Our target is a fucolectin tachylectin-4 pentraxin-1 domain-containing protein from the frog group Hyloidea, and the sequence here may be just one domain of it. The site is mostly loops, with short stretches of helix and strand, and we approach it with an 83-residue minibinder. Every structure and outcome we discuss is computed from a model of the interface, and none is measured.

Here is the target: MKKAEPDLSSIQEKCKNLALHGRATMSSIYKDSNWGFFGMAINGIDGNEDTNYYHGSCFHTHTELSPWWRVDLLESYRISRITITNRGDCCGSKINGAEILVGDSLANNGNNNARCGLVTSLPNGGTQTYDCGEMVGRYVNIVLKGKQQCLHLCEVQIFGD

And here is the starting binder: MKYEIRRIYKGYLITVRIVKEDGEWYLKTAINDDGLYSLRKFKNEKAAKRAFRVTKEQIEDQLDEFAEEYLSAFSEEELEALQ

This is the structural model for those sequences.
């Protein structure tokens, strides 16, 4: 008996970035006083991987305690991988210590969900992929727990089914 | 224009449009004209179109959460003067 070939359209859907259809929010929005723009949460899910913050491609919180960003995928998925793209024009080390969380709970703004990854070192403009295994979640959070810091990233990509 | 919105939401004037200036592609988002302003740069028109869709779908949620930090809503008379 021949093995059935997997449906190509099904494989392509499993490789799609779920975040592009999600809804993003964050703990605060920083407005740049010199340029009149603001680092909206949706900058992390618009498919623009440009790493220059001054091109308006990154989200950015105020400097605050435990800043966070979240995407709601609108339903629960089995999350295989999460890829983040760091700010490249400066300041990339500010992401170090950030936790990538996956789960179905909004308790504590989603920051009590299980950890998929920990950002230990990510250079300016660097991209890194975190293997979430088969963690199940509707919400993906990125948080700098216990740190007085701003949070900025330029793209978050989420793959699963 | 196919990639332009201009509408009133809870007393805020929202404009979102794709702009090509000096050979560069931008997505211009303005709330109450000079109140909040974002000019996001993209490598090409396709990227700007994708960002337009995301922004159109979610700008009202962003305003619900954050607009009062930076803006006051326009009165009905102020909105008439802007249109």
């Amino acid at each position: 008996m021949k093995k059935a070939e997997p449906d190509l359209s099904s494989i392509q859907e499993k490789c799609k970035n779920l975040a592009l259809h999600g809804r993003a929010t964050m703990s605060s929005i920083y407005k740049d006083s010199n340029w009149g723009f603001f680092g909206m949460a949706i900058n992390g899910i618009d498919g623009n991987e440009d790493t220059n913050y001054y091109h308006g491609s990154c989200f950015h919180t105020h400097t605050e305690l435990s800043p966070w960003w979240r995407v709601d995928l609108l339903e629960s998925y089995r999350i295989s991988r999460i890829t983040i793209t760091n700010r490249g024009d400066c300041c990339g080390s500010k992401i170090n210590g950030a936790e990538i969380l996956v789960g179905d709970s909004l308790a504590n703004n989603g920051n009590n969900n299980a950890r998929c990854g920990l950002v230990t070192s990510l250079p300016n403009g660097g991209t890194q992929t975190y293997d979430c295994g088969e963690m199940v979640g509707r919400y993906v959070n990125i948080v700098l727990k216990g740190k007085q810091q701003c949070l900025h990233l330029c793209e978050v990509q989420i793959f699963g089914d | 224009m196919k990639y332009e919105i201009r509408r009133i939401y809870k007393g805020y004037l929202i404009t979102v449009r794709i702009v090509k200036e000096d050979g560069e592609w931008y997505l211009k988002t303005a709330i109450n004209d000079d109140g909040l302003y974002s000019l996001r740069k993209f490598k090409n028109e396709k990227a700007a179109k994708r960002a337009f869709r995301v922004t159109k779908e979610q700008i009202e949620d962003q305003l619900d959460e954050f607009a009062e930090e930076y803006l006051s809503a326009f009165s009905e008379e102020e909105l008439e003067a802007l249109q």

At the start, the binder's fourth strand makes backbone hydrogen bonds with target G36 and H55. Its first helix lies across target R23, I42 and D46, and its second reaches target I29 and K31. Each round makes one edit to the best design so far, which we call the reference.

## Round 1: position 41

Consider K to Y at position 41. Relative to the reference, predicted affinity is essentially unchanged, so the lysine stays. On the fourth strand, both residues rest against target H55 and pair with its backbone. Tyrosine adds a backbone hydrogen bond to target N48, to no evident benefit.

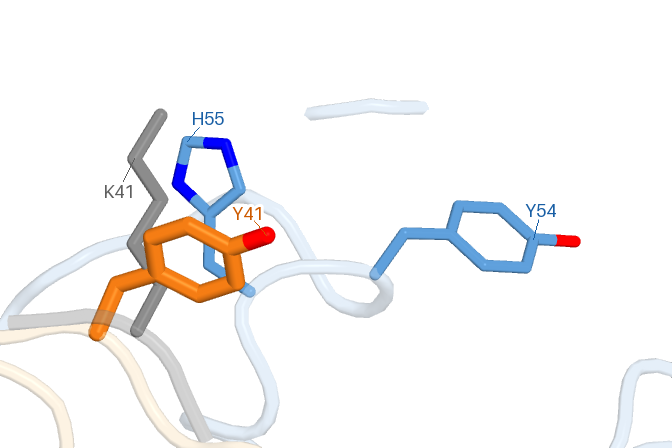
K to Y at position 41, with the old side chain in gray, the new one in orange, and target Y54 and H55 in blue. Here and below, any dashes link polar atoms that lie close in one sampled model; a bond that most other predictions lack is treated as absent in the text.

## Round 2: position 54

The predicted effect of V to E at position 54 is a large reduction in binding. Valine, on the first helix, nestles against target I42 and D46, while glutamate finds no lasting partner. A negative charge is probably ill suited to a spot between a hydrocarbon side chain and another acid.

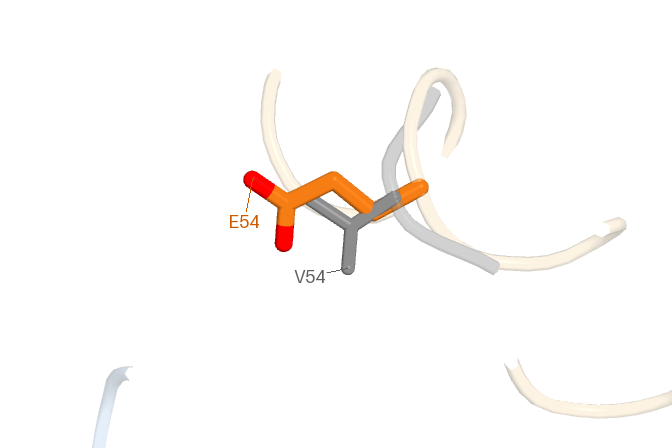
V to E at position 54, with the old binder laid onto the new pose and no target residue close enough to draw.

## Round 3: position 70

Carrying Y to E at position 70, the binder is probably weaker than the reference in the model. This second-helix tyrosine lies against target K31 and hydrogen bonds to target H62 and the I29 backbone. Glutamate keeps none of that, and the binder shifts. New contacts, including a salt bridge from binder D34 to target K31, seem not to compensate.

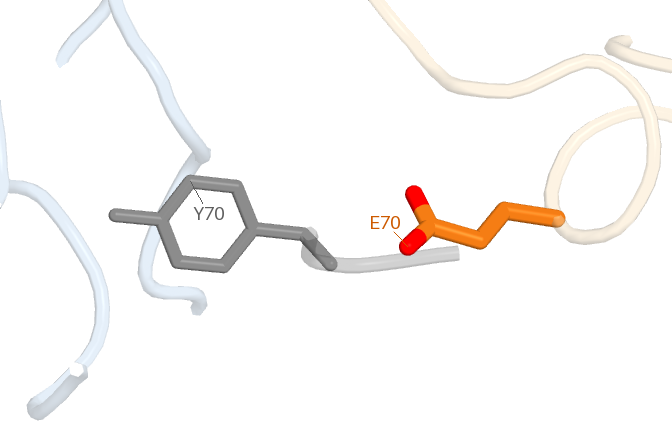
Y to E at position 70, with the old binder overlaid on the new pose and no target residue within drawing range.

## Round 4: position 35

The model suggests that G to E at position 35 leaves affinity far lower than before. This loop glycine has no stable contact with the target, yet without it the binder cannot be placed reliably. Perhaps the loop needs a backbone shape that glycine adopts more easily.

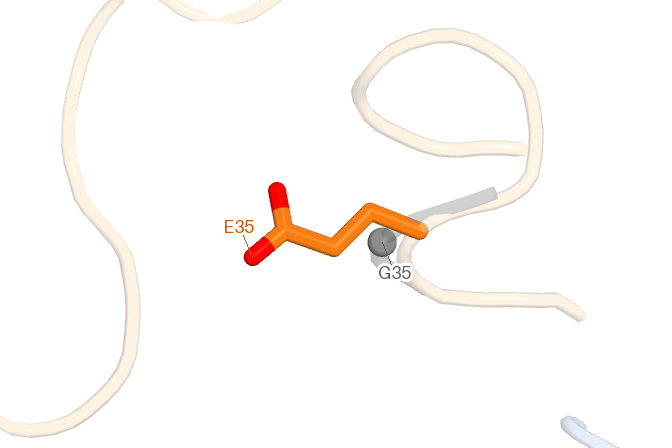
G to E at position 35, laid onto the earlier pose, with no target residue near enough to show.

## Round 5: position 38

For this binder, S to G at position 38 is predicted to help binding greatly. Serine, on the fourth strand, sits against target F37, whereas glycine only grazes target G36 and F38. The gains appear on the first helix, where binder A51, V54 and D61 now press against target D46, L20 and R23, respectively. Removing the side chain may let that helix settle more closely. This becomes our reference.

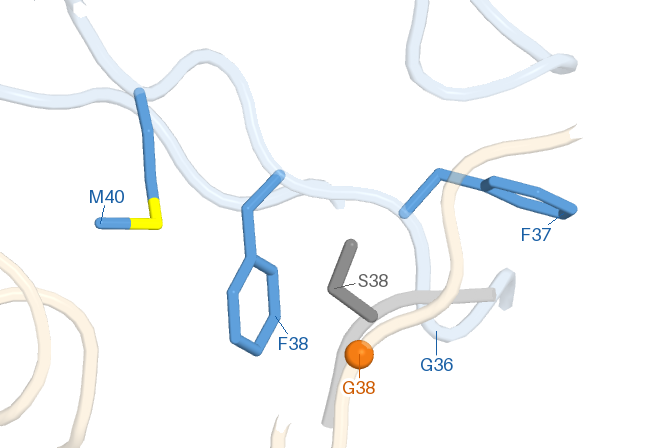
S to G at position 38, beside target G36, F37, F38 and M40.

## Round 6: position 44

Consider N to T at position 44. Predicted affinity falls far below that of the reference. Neither residue holds on to the target from this loop, although binder E69 loses its contact with target M40. The contacts don't explain so large a drop.

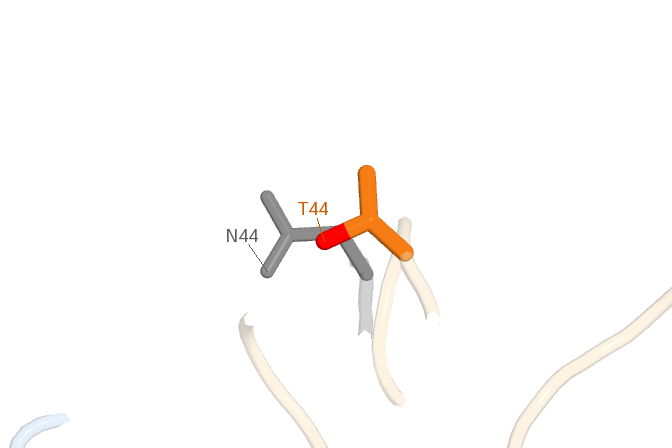
N to T at position 44, with no target residue close enough to draw.

## Round 7: position 57

The computed effect of E to N at position 57 is a large reduction in binding. Glutamate, on the first helix, brushes target L20, H21 and R23, and asparagine loses even that. The binder shifts: its R40 gains packing against target D46, but its V54 leaves target I42, and its D61 and Q62 stop packing against target R23. The negative charge may help hold the helix near that arginine.

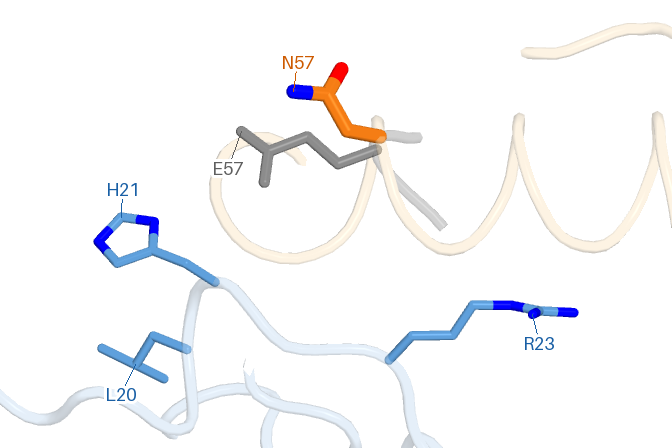
E to N at position 57, with target L20, H21 and R23.

## Round 8: position 41

Carrying K to L at position 41, the design is predicted to bind more weakly than the reference. Leucine keeps the contacts with target N48 and H55, so nothing local explains it. Elsewhere, some contacts form, but binder R40 loses its hydrogen bond to target N43, and binder A51 and V54 come away from target D46 and L20.

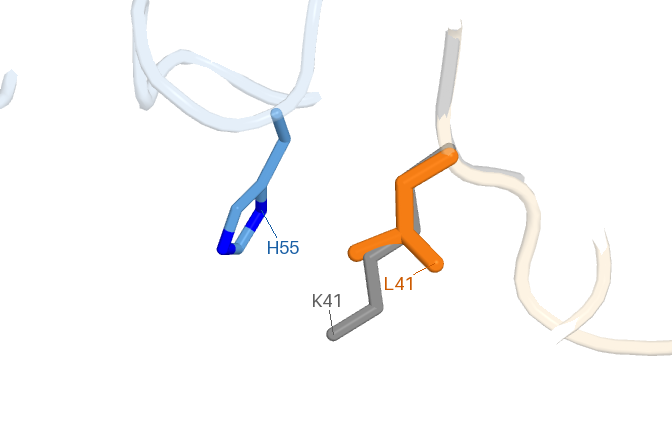
K to L at position 41, next to target H55.

## Round 9: position 57

The model suggests that E to R at position 57 leaves affinity much lower than before. Glutamate lightly touches target L20, H21 and R23, and with arginine there is no dependable pose at all. Repulsion from target R23 is plausible. Together with the asparagine result, this suggests that the acid matters.

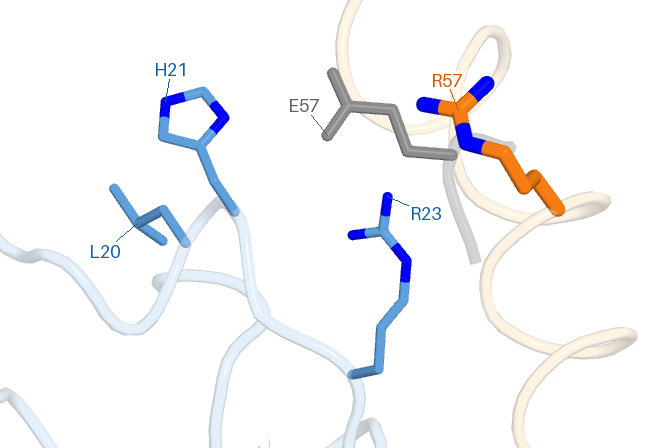
E to R at position 57, laid onto the earlier pose, with target L20, H21 and R23.

## Round 10: position 50

For this binder, R to H at position 50 is expected to hinder binding severely. Arginine, on the first helix, skims target L20, D46 and G47. Histidine makes no lasting contact, binder A51 and V54 both leave target D46, and V54 also leaves target I42. A long, positive side chain near that aspartate may steady this stretch of helix.

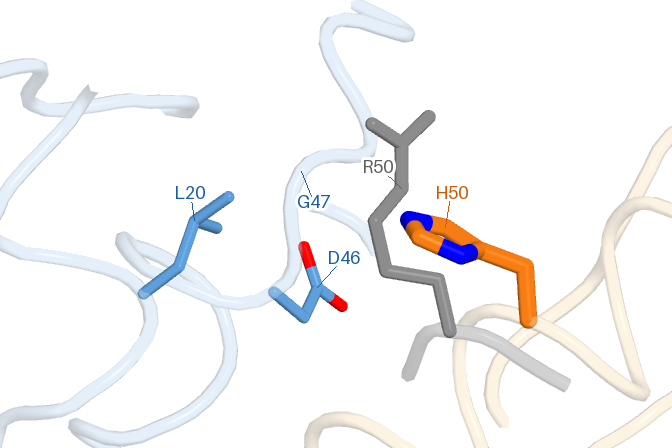
R to H at position 50, with target L20, D46 and G47.

## Round 11: position 51

Consider A to R at position 51. Predicted affinity is sharply lowered. Alanine's methyl group tucks against target D46 from the first helix, and the arginine variant has no reliable placement. Opposite charges might look attractive here, but there is probably no room for so long a side chain.

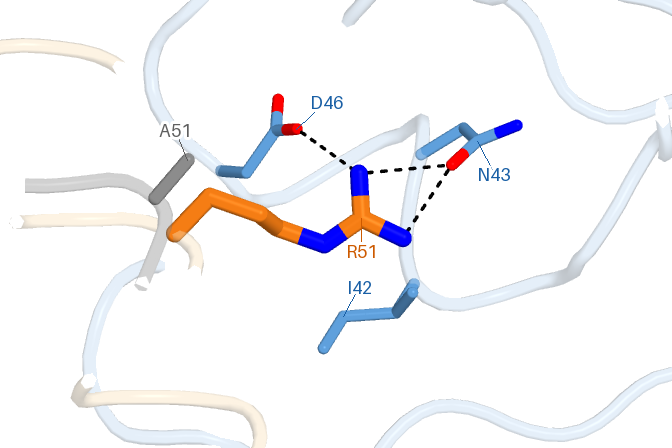
A to R at position 51, with target I42, N43 and D46.

## Round 12: position 78

The predicted effect of E to Q at position 78 is an improvement in binding. Glutamate, on the third helix, forms a salt bridge with target K31. Neutral glutamine gives that up, and binder A73 and F74 also leave the lysine. These losses don't explain the gain, but they remind us that a salt bridge need not be a net benefit. The new reference carries both G38 and Q78.

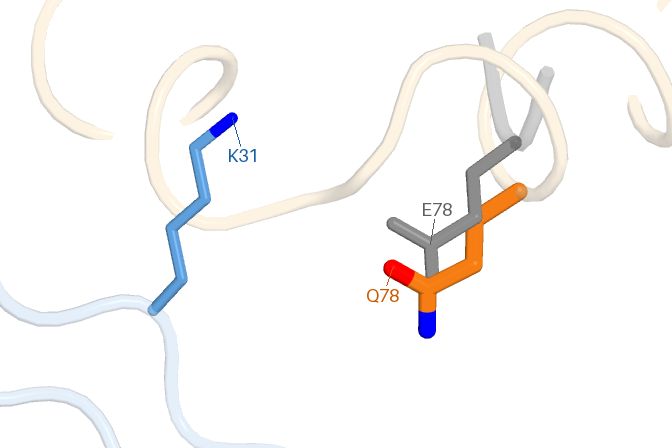
E to Q at position 78, with target K31.

## Round 13: position 37

Carrying Y to S at position 37, the design is expected to bind about as well as the reference. Tyrosine, on the fourth strand, leans on target W35 and pairs with the backbone of target G36. Serine only brushes target G36 and F38. The ring appears dispensable, but with no gain the reference stands.

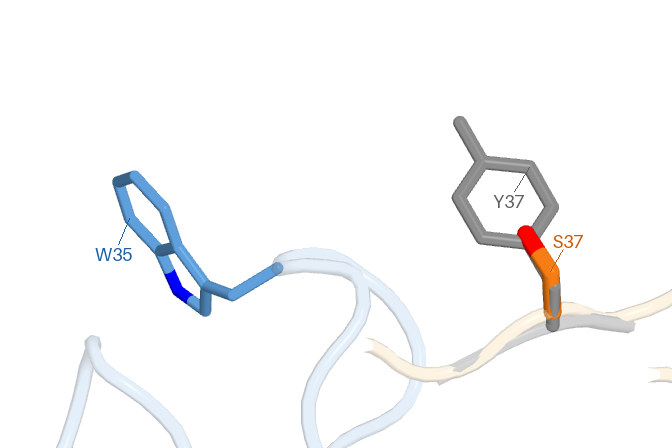
Y to S at position 37, beside target W35.

## Round 14: position 72

The model suggests that S to R at position 72 leaves affinity about where it was. Serine, on the second helix, grazes target I29 and K31. Arginine makes a backbone hydrogen bond to that lysine, while binder Y70 comes off target F38. The changes may cancel, and the edit is not kept.

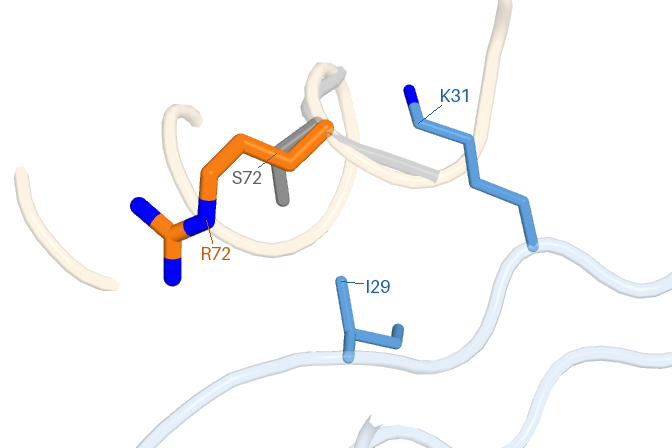
S to R at position 72, with target I29 and K31.

## Round 15: position 58

For this binder, Q to V at position 58 is predicted to hinder binding greatly. Glutamine, on the first helix, lies against target R23 and I42 and hydrogen bonds to the backbone of target A24. Valine keeps only the I42 contact. Binder V54 also loses target I45, though binder E57 gains a hydrogen bond to target H21. The position seems to need glutamine's reach and polar tip.

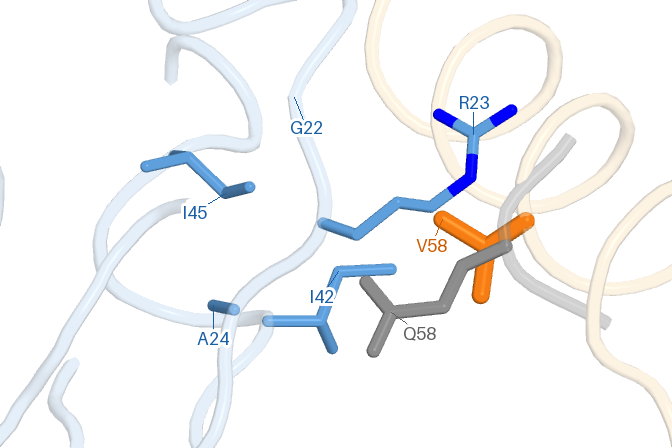
Q to V at position 58, with target G22, R23, A24, I42 and I45.

## Round 16: position 53

Consider R to E at position 53. Computed affinity is far below that of the reference. This first-helix arginine hydrogen bonds to target H21, whereas glutamate has no stable partner. The binder shifts, gaining contacts through its Q58 and Q62 while its R50 and V54 leave target G47 and L20. The shorter, oppositely charged side chain probably removes an anchor for the helix.

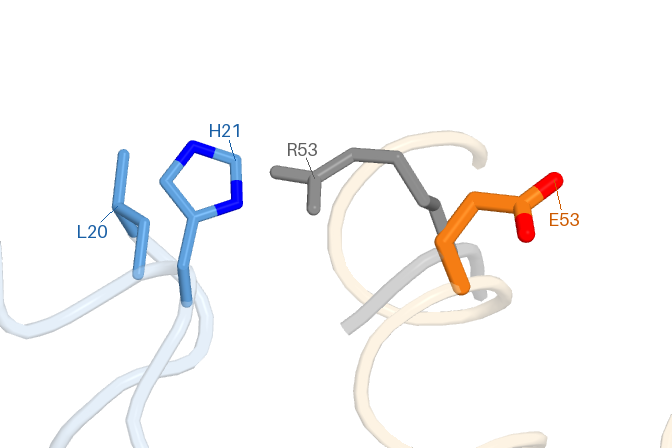
R to E at position 53, with the old binder laid onto the new pose, near target L20 and H21.

## Round 17: position 51

The predicted effect of A to G at position 51 on binding is roughly neutral, so alanine stays. Glycine hardly reaches target D46, where alanine rests, but binder F42 picks up that aspartate and binder L39 meets target F37. Set beside the arginine result, this suggests that being small is what counts here.

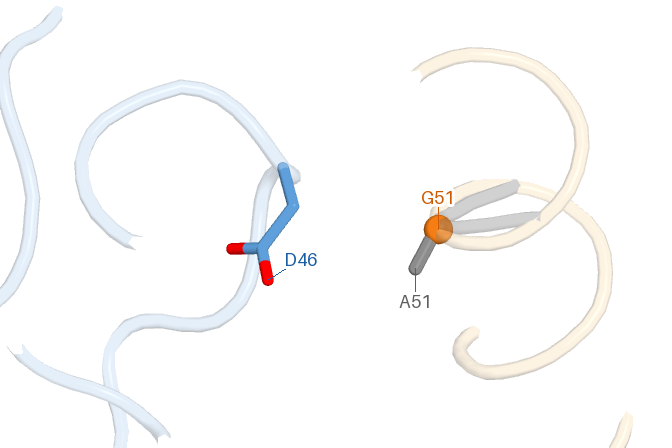
A to G at position 51, beside target D46.

## Round 18: position 74

Carrying F to I at position 74, the design is predicted to bind far more weakly than the reference. Both residues touch target F38 from the loop after the second helix, and binder E57 and F66 even gain contacts with target H21 and I42. The contacts don't explain the loss, though a flat ring may suit the target's phenylalanine better than a branched chain does.

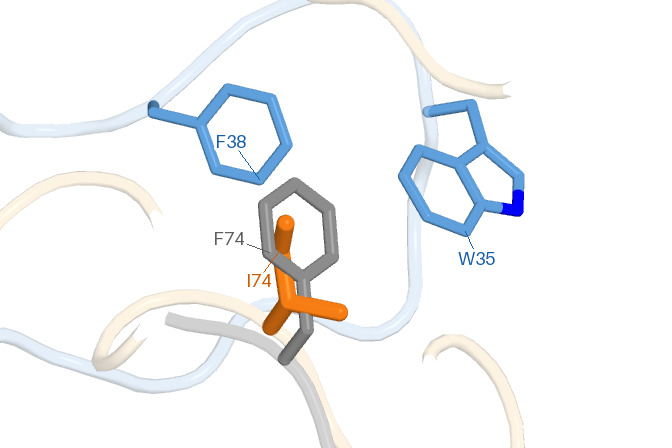
F to I at position 74, with target W35 and F38.

## What the predictions favor

The best design overall carries S to G at position 38 and E to Q at position 78. Its interface is modelled with confidence, and it is predicted to bind far better than the starting binder.

Here is its sequence: MKYEIRRIYKGYLITVRIVKEDGEWYLKTAINDDGLYGLRKFKNEKAAKRAFRVTKEQIEDQLDEFAEEYLSAFSEEQLEALQ

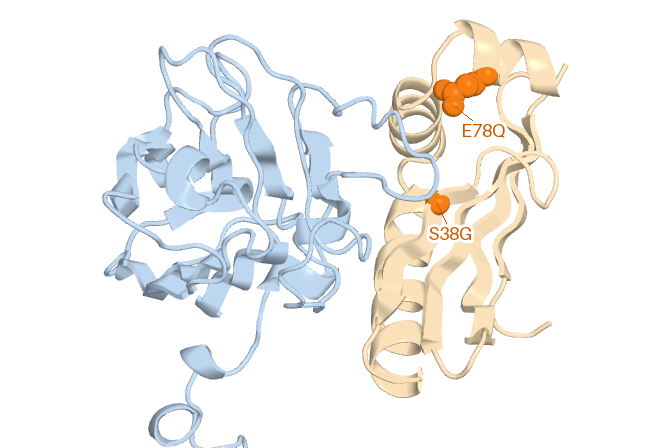
The whole final complex, with the target in pale blue, the binder in pale orange, and the side chains that differ from the start as orange spheres.

So what does this target want? On the binder's first helix, the predictions favor a hydrophobic valine at 54 against target L20, I42 and I45, a small residue at 51 facing target D46, and glutamine at 58 reaching the backbone of target A24. Around these, they favor arginines at binder positions 50 and 53, and an acid at 57 near target R23.

The binder's fourth strand attaches largely through its backbone. There the predictions prefer glycine to serine at 38, tolerate serine at 37, and accept lysine or tyrosine at 41 but disfavor leucine. Farther along, they favor phenylalanine at 74 and probably tyrosine at 70, both against target F38, and glutamine over glutamate at 78.

They argue against an acid at binder position 54, bulk at 51, and reversed charges at 53 or 57. They also favor leaving binder G35 and N44 alone, since even a loop residue with no stable target contact can be costly to replace.